The target is uracil-DNA glycosylase from Zoogloeaceae.

Target sequence (residues cited without a prefix): MTNQDTAHAPDCKACAHYYITHDPTFPYGCRRLGFKTRRQPAQDVLASSGLPCMMFEPKGRRAGGRSGGG

Starting antibody Fv (heavy chain H: and light chain L:, each numbered sequentially): VH: EVQLVQSGAEVKKPGESLKISCKGSGYNFTGHFIGWVRQMPGKGLEWMGIIYPDSSETRYSPSFQGQVTISADKSISTAYLQWSSLKASDTAMYYCARTSLASLAIDFWGQGTLVTVSS VL: DIQMTQSPSSLSASVGDRVTITCRASQSISNDLNWYQQKPGKAPKLLIYAASSLQSGVPSRFSGSGSGTDFTLTISSLQPEDFATYYCQQTYNRPYTFGQGTKVEVK

Modelled complex:
Amino acid sequence: MTNQDTAHAPDCKACAHYYITHDPTFPYGCRRLGFKTRRQPAQDVLASSGLPCMMFEPKGRRAGGRSGGG
Amino acid sequence: EVQLVQSGAEVKKPGESLKISCKGSGYNFTGHFIGWVRQMPGKGLEWMGIIYPDSSETRYSPSFQGQVTISADKSISTAYLQWSSLKASDTAMYYCARTSLASLAIDFWGQGTLVTVSS
Amino acid sequence: DIQMTQSPSSLSASVGDRVTITCRASQSISNDLNWYQQKPGKAPKLLIYAASSLQSGVPSRFSGSGSGTDFTLTISSLQPEDFATYYCQQTYNRPYTFGQGTKVEVK
Repeated sequence: MTNQDTAHAPDCKACAHYYITHDPTFPYGCRRLGFKTRRQPAQDVLASSGLPCMMFEPKGRRAGGRSGGG
Repeated sequence: EVQLVQSGAEVKKPGESLKISCKGSGYNFTGHFIGWVRQMPGKGLEWMGIIYPDSSETRYSPSFQGQVTISADKSISTAYLQWSSLKASDTAMYYCARTSLASLAIDFWGQGTLVTVSS
Repeated sequence: DIQMTQSPSSLSASVGDRVTITCRASQSISNDLNWYQQKPGKAPKLLIYAASSLQSGVPSRFSGSGSGTDFTLTISSLQPEDFATYYCQQTYNRPYTFGQGTKVEVK
């Protein structure tokens, strides 16, 4: 993913930090960065910084698979 | 050119309120975090907290939770730090801190606002 | 809270010296570590992010290394403008704590 000719945002839906906020204005959230967003958080990270998200952590095999707990 | 311009130095007495400002320009204000960092005279840097101006979500260091309020007015690209009742121990330099969404590094700093609280 | 301990607290060096500053975290922070330079009366300036990534506009004599708990900032050949105080900061967990600083003074 990160070794291509162009940087790509990771898929937040596969990230342990991603959640749905249930706020219709800011429906997406990232617990690691501590914010809620209008579109996928990784898209905002790339748009603002020009760098892909550096905080991605893949989901475990189950909901409790994240390292270090939430 | 990215700039963070803070309000001027303040001399206050204990018990008074204060709100200092940080105006961002030259970048998309709602696309970055703004944090605040305290530096007491002759001391190191202390992370106080952070706001995402688009959603107004705010997180505080436990040391500052309930002691200050961080806010932003995105319509004028300005973040604020405020006290309801200053103490002499609040005497310090306060920096606003543009914080990267990618790395959480502070990639631009305001010039600082010196707050002096003395009886 | 994650505590960051810098070593040494101060050092004296001459122009041309190789300077090494270390930063130790109280728990693993992966590579979520930044380095800043602060000169007297000035705001800090970002040097290194993500442990080893050089910020744009920062001279290549500055480098960062390490992961986990032990991190190093190196200045390969100290210049007159490098006499300053240096801080590490972890961004693994809030609060994003700084080290206590390392003052680099002229010998």

Every structure and effect on binding here is a computational prediction rather than a measurement.

## Step 1: L:Y49S

The L:Y49S variant was predicted to perform worse than the parent sequence. The framework residue L:Tyr49 had rested against Leu51 and Met54, whereas serine made no lasting contact, probably leaving this hydrophobic patch less covered. Contacts around CDR-H2 also shifted.

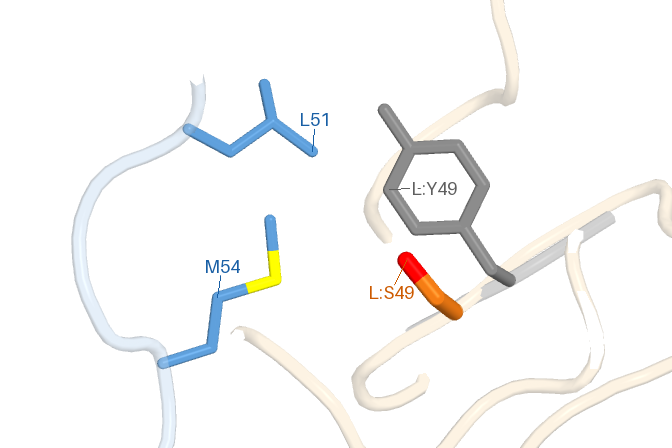
L:Y49S is shown near Leu51 and Met54, with the old side chain gray, the new one orange and target residues blue, as in all close-ups. Only one of the repeated predictions is pictured each time, with dashes for its possible hydrogen bonds; a bond that most other predictions lack is treated as absent in the text.

## Step 2: L:Y96S

With L:Y96S, modelled binding got worse. L:Tyr96 in CDR-L3 had only grazed Arg32, yet its replacement also cost L:Arg94 its hydrogen bond to the Arg32 backbone and thinned CDR-H2 contacts. The ring may have supported its neighbours.

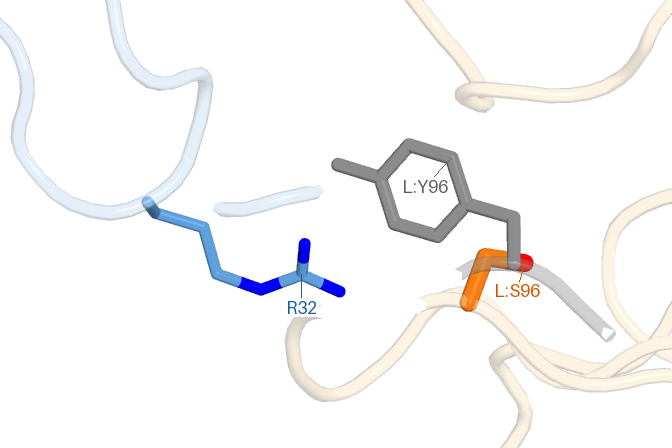
L:Y96S is shown beside Arg32.

## Step 3: H:H32S/H:Y52V/H:D54L

H:H32S/H:Y52V/H:D54L was predicted to make the binder far less potent, and no reliable bound arrangement emerged. In the parent sequence, H:His32 had hydrogen-bonded to the Ser48 backbone, H:Tyr52 had lain against Phe35, and H:Asp54 had formed a salt bridge with Arg38. No single mutation could be blamed.

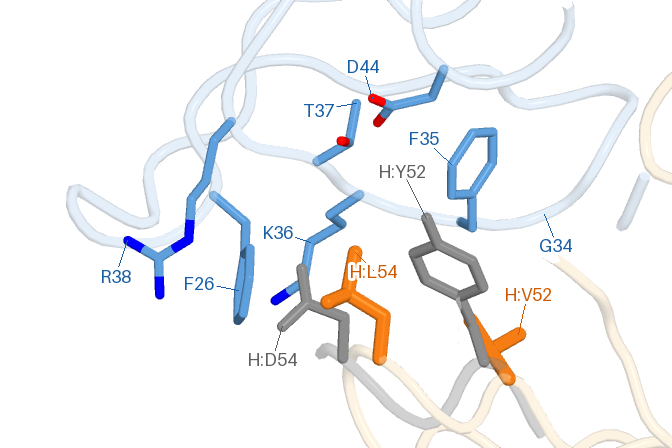
H:D54L and H:Y52V are shown near Phe26, Phe35, Arg38 and Asp44.

## Step 4: H:E57S

Predicted engagement of the target intensified with H:E57S, which was carried forward. Serine in CDR-H2 kept glutamate's Phe35 contact and hydrogen bond to the Lys36 backbone, but no longer leaned on Lys36. New hydrogen bonds joined H:Ser55 to that backbone and H:Tyr52 to Asp44, while H:Ala102 lost its backbone bond to Met54. The shorter side chain may have let the loop settle against the target's strand.

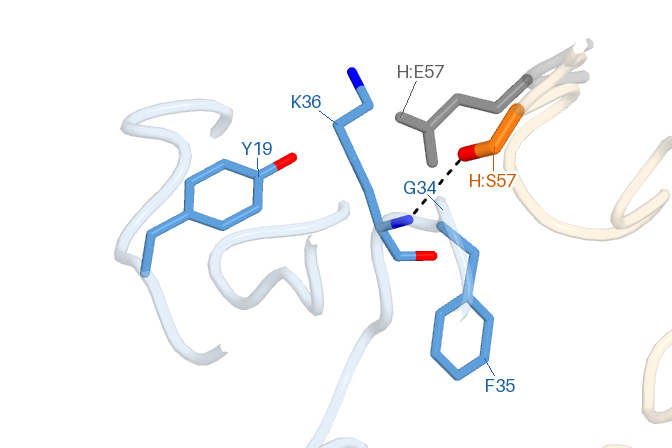
H:E57S is shown beside Gly34, Phe35 and Lys36.

## Step 5: H:Y52W

For H:Y52W, computed binding deteriorated sharply against the new parent sequence. Tryptophan still met Phe35, but the Asp44 hydrogen bond disappeared and H:Asp54 sat less snugly against Arg38. The double ring was plausibly too bulky for this part of CDR-H2.

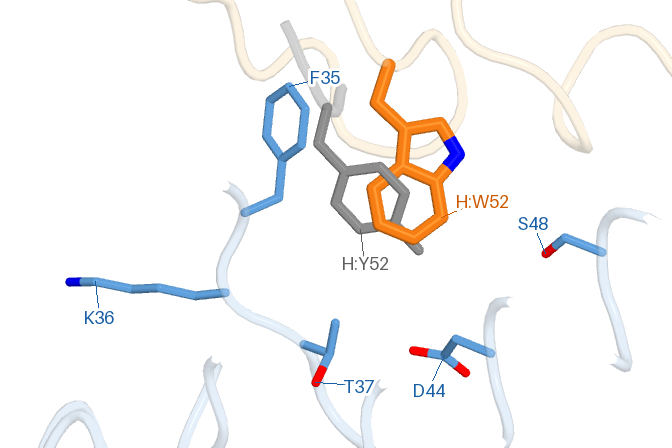
H:Y52W is shown near Phe35, Lys36 and Asp44.

## Step 6: H:R59H/H:L104V/L:T91V

The H:R59H/H:L104V/L:T91V variant performed better in the prediction and became the parent sequence. H:His59 stayed against Gly34 and added a hydrogen bond to its backbone. H:Val104 kept Met55 but released Leu33, and L:Val91 preserved its main-chain bond to Arg32, which needs no hydroxyl. H:Tyr52 lost its Asp44 bond, and H:Asp54 its close fit against Arg38. The histidine bond may have helped, but no mutation was tested alone.

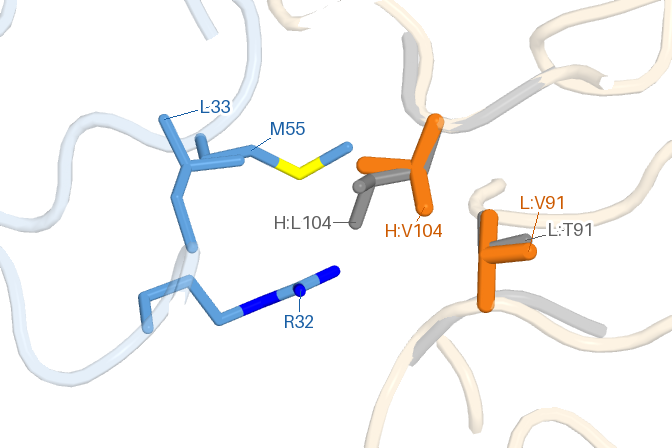
H:L104V and L:T91V are shown with Arg32, Leu33 and Met55.

## Step 7: H:Y52M/H:D54E/H:S100N

When it came to H:Y52M/H:D54E/H:S100N, predicted binding got worse. H:Met52 still touched Phe35, H:Glu54 retained the Phe26 contact and Arg38 salt bridge, and H:Asn100 brushed Ser49 as serine had. These unchanged contacts did not explain the decline.

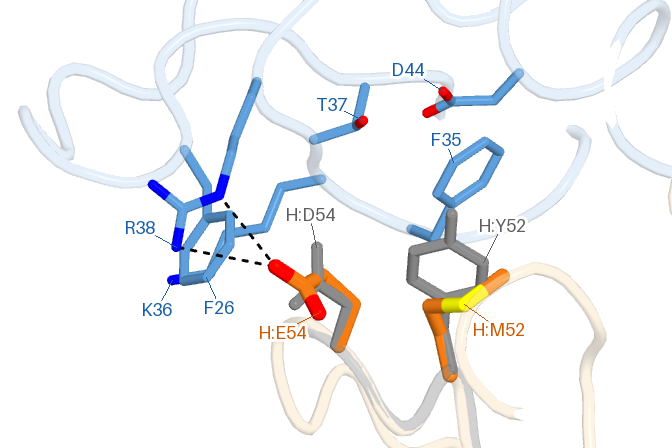
H:D54E and H:Y52M are shown near Phe26, Phe35 and Arg38.

## Step 8: H:S57R

H:S57R was expected to render the binder much less potent than the parent sequence. Arginine gave up serine's Phe35 contact and hydrogen bond to the Lys36 backbone, merely skimming Tyr19, Gly34 and Lys36. Its length probably fitted poorly, and its positive charge near Lys36 may have added to the cost.

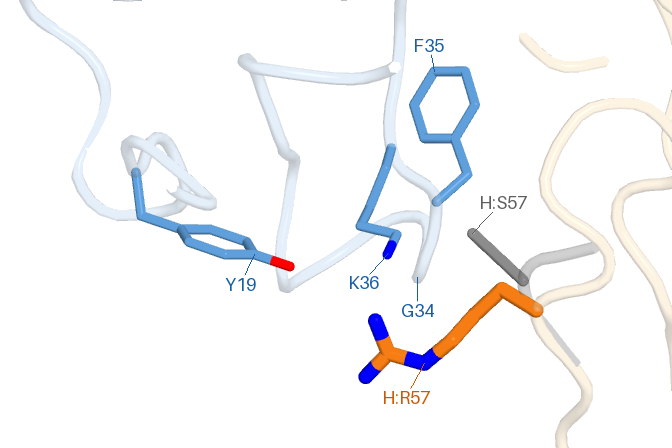
H:S57R is shown near Tyr19, Gly34, Phe35 and Lys36.

## Step 9: H:F33V/H:Y52R/H:S57E

Modelled engagement by the H:F33V/H:Y52R/H:S57E variant waned steeply. H:Val33 in CDR-H1 kept Phe35 but lost Leu33, H:Arg52 gained a salt bridge to Asp44, and H:Ser55 let go of Lys36 as position H:57 reverted to glutamate. Neither the salt bridge nor fresh packing nearby apparently made up for the combined changes, which removed both aromatic rings beside Phe35.

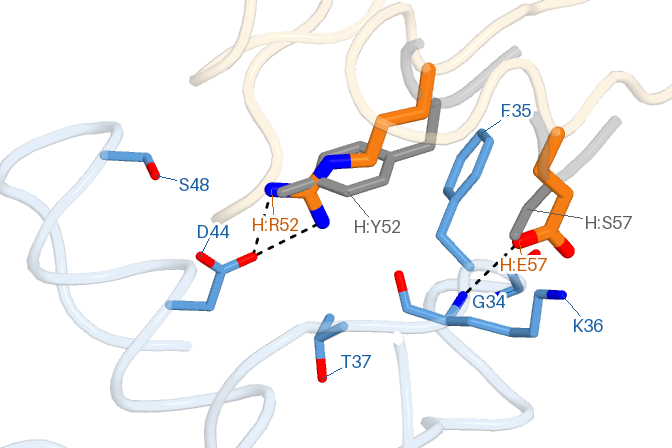
H:Y52R and H:S57E are shown with Phe35, Lys36 and Asp44.

## Step 10: L:Y92Q

With L:Y92Q, predicted binding held about steady, and the parent sequence was retained. This CDR-L3 position bonded to Arg32 through its main chain, which glutamine supplied just as tyrosine had.

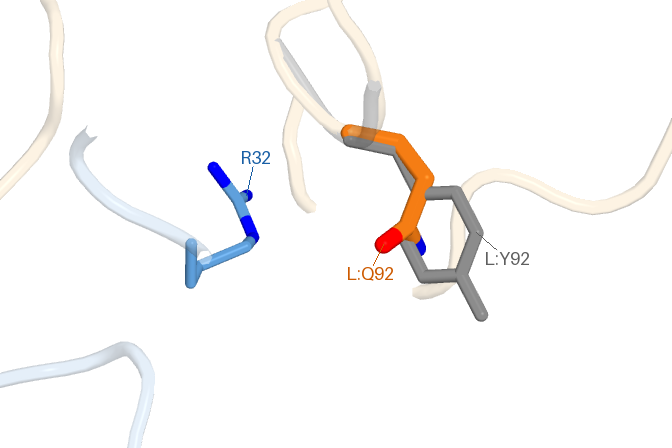
L:Y92Q is shown beside Arg32.

## Step 11: L:N31L

The L:N31L variant was computed to perform on par with the parent sequence and was not adopted. Neither asparagine nor leucine at this CDR-L1 position made persistent contact, so the added hydrophobicity apparently found no partner.

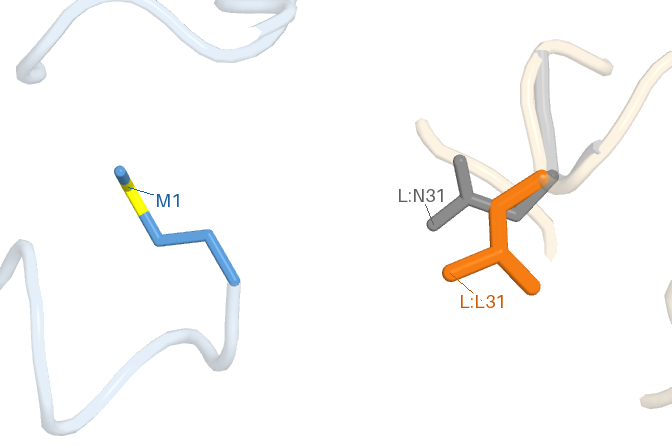
L:N31L is shown with Met1.

## Step 12: H:Y52F

As for H:Y52F, modelled binding stayed about where it was, and tyrosine was kept. Phenylalanine preserved the Phe35 contact. The hydroxyl, no longer bonded to Asp44 in this parent sequence, appeared dispensable.

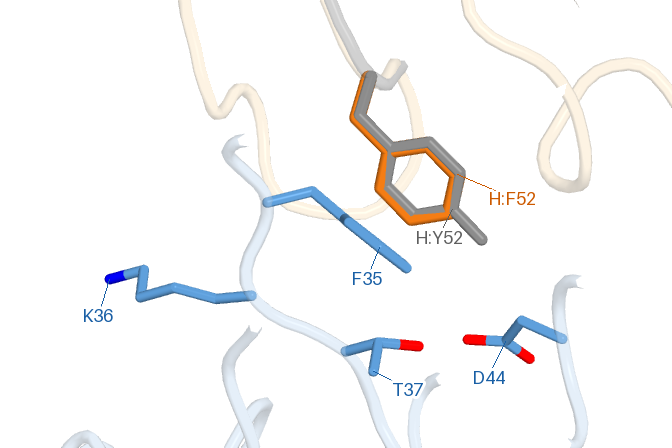
H:Y52F is shown near Phe35 and Asp44.

## Step 13: H:Y52F/H:S57M/L:Y92L

H:Y52F/H:S57M/L:Y92L was predicted to leave the binder less potent. H:Phe52 and L:Leu92 kept their predecessors' contacts, while H:Met57 spread across Gly34, Phe35 and Lys36 but lost the hydrogen bond to the Lys36 backbone. Since H:Y52F alone had been neutral, methionine was the likeliest cause, although L:Y92L was not ruled out.

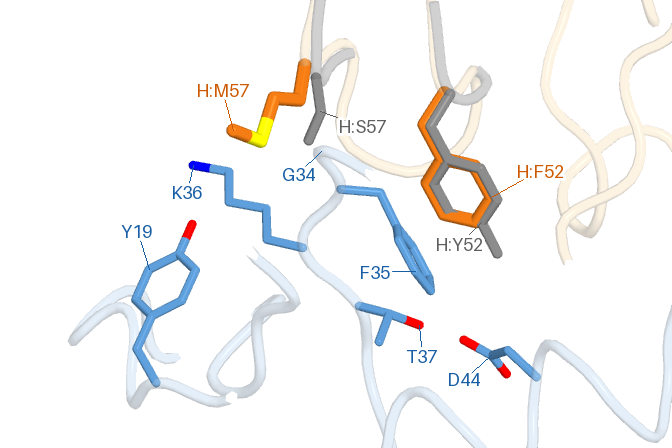
H:S57M and H:Y52F are shown with Gly34, Phe35 and Lys36.

## Step 14: H:Y52L

Computed engagement fell sharply with H:Y52L. Leucine still reached Phe35, but L:Val91 lost its main-chain bond to Arg32. Taken with the phenylalanine and tryptophan results, this suggested that the site preferred a single flat ring over hydrophobicity alone.

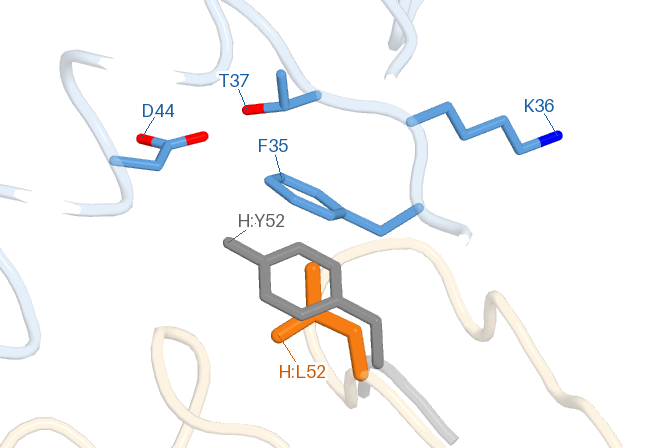
H:Y52L is shown near Phe35, Thr37 and Asp44.

## Step 15: H:L101S/L:V91L/L:R94Y

Under H:L101S/L:V91L/L:R94Y, predicted binding deteriorated greatly, and the complex could not be placed with confidence. H:Leu101 in CDR-H3 had nestled against Phe35, Asp44 and Val45, L:Val91 had bonded to Arg32, and L:Arg94 had bonded to the backbone from Arg31 to Leu33. Disturbing a hydrophobic anchor and a polar one together may have been too much, but their shares could not be separated.

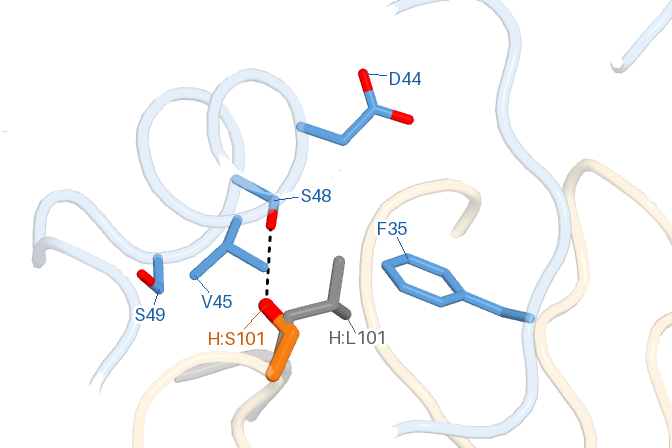
H:L101S is shown near Phe35, Asp44 and Val45.

## Step 16: H:F33W

The H:F33W variant was predicted to perform far worse than the parent sequence. Tryptophan kept phenylalanine's contacts with Leu33 and Phe35 and added Gly34, so no lost contact accounted for the drop. Crowding by the larger ring was one possibility.

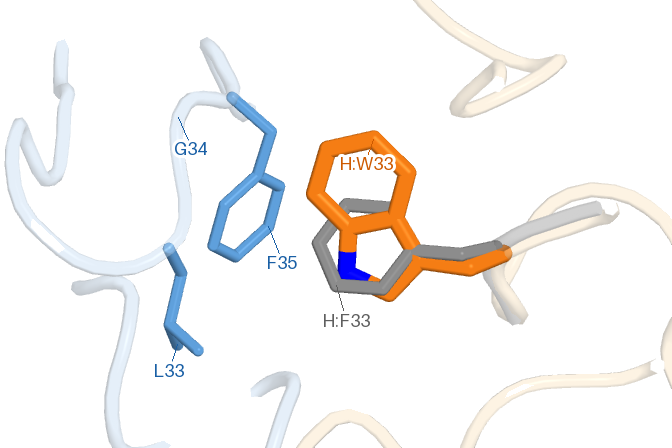
H:F33W is shown with Leu33, Gly34 and Phe35.

## Step 17: H:A102Y

With H:A102Y, modelled binding got better, and the mutation was kept. Alanine in CDR-H3 had touched only Leu51, whereas tyrosine extended across Val45, Ser49, Leu51, Pro52 and Met54. Covering this largely hydrophobic surface apparently outweighed the loss of hydrogen bonds from H:His32 to Ser48 and from L:Tyr92 to Arg32, and of L:Tyr49's contact with Met54.

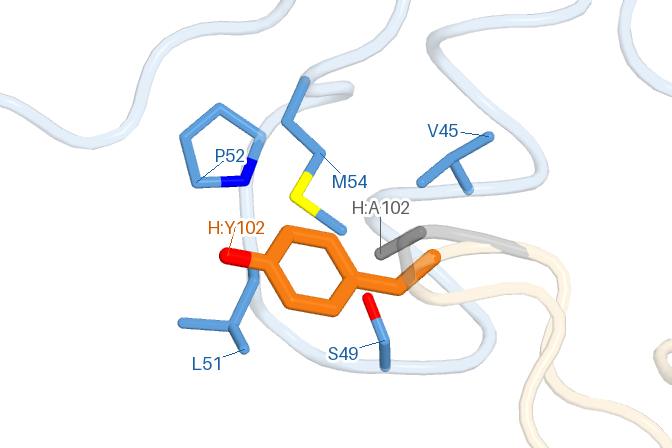
H:A102Y is shown with Val45, Ser49, Leu51, Pro52 and Met54.

## What the predictions favored

The best design carried H:E57S/H:R59H/H:A102Y/H:L104V/L:T91V. It had a confidently modelled interface and was predicted to bind far better than the starting design.

Final sequence: VH: EVQLVQSGAEVKKPGESLKISCKGSGYNFTGHFIGWVRQMPGKGLEWMGIIYPDSSSTHYSPSFQGQVTISADKSISTAYLQWSSLKASDTAMYYCARTSLYSVAIDFWGQGTLVTVSS VL: DIQMTQSPSSLSASVGDRVTITCRASQSISNDLNWYQQKPGKAPKLLIYAASSLQSGVPSRFSGSGSGTDFTLTISSLQPEDFATYYCQQVYNRPYTFGQGTKVEVK

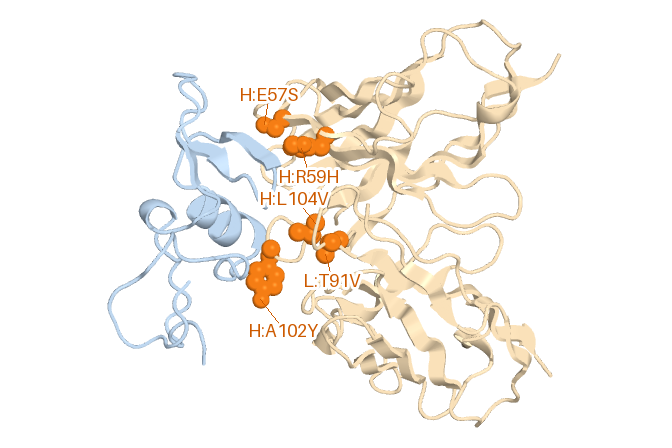
The final complex is shown with the target pale blue, the binder pale orange and side chains that differ from the start as orange spheres.

The predictions favored a close fit around Phe35, with phenylalanine at H:33, tyrosine or phenylalanine at H:52, and leucine retained at H:101. Along the same strand, they favored compact polar residues that bonded to the target's backbone: serine at H:55 and H:57 for Lys36 and, less certainly, histidine at H:59 for Gly34. The surface around Leu51 and Met54 had room for more bulk and rewarded tyrosine at H:102.

The final interface also paired H:Asp54 with Arg38 and L:Asp32 with Arg32, while L:Arg94 bonded to the backbone of Arg31 and Arg32, though none of these binder residues was varied alone. L:31 and L:92 each tolerated a substitution without gain.

The predictions argued against tryptophan at H:33 or H:52, leucine at H:52, long side chains at H:57, and trimming L:Tyr49 or L:Tyr96 to serine.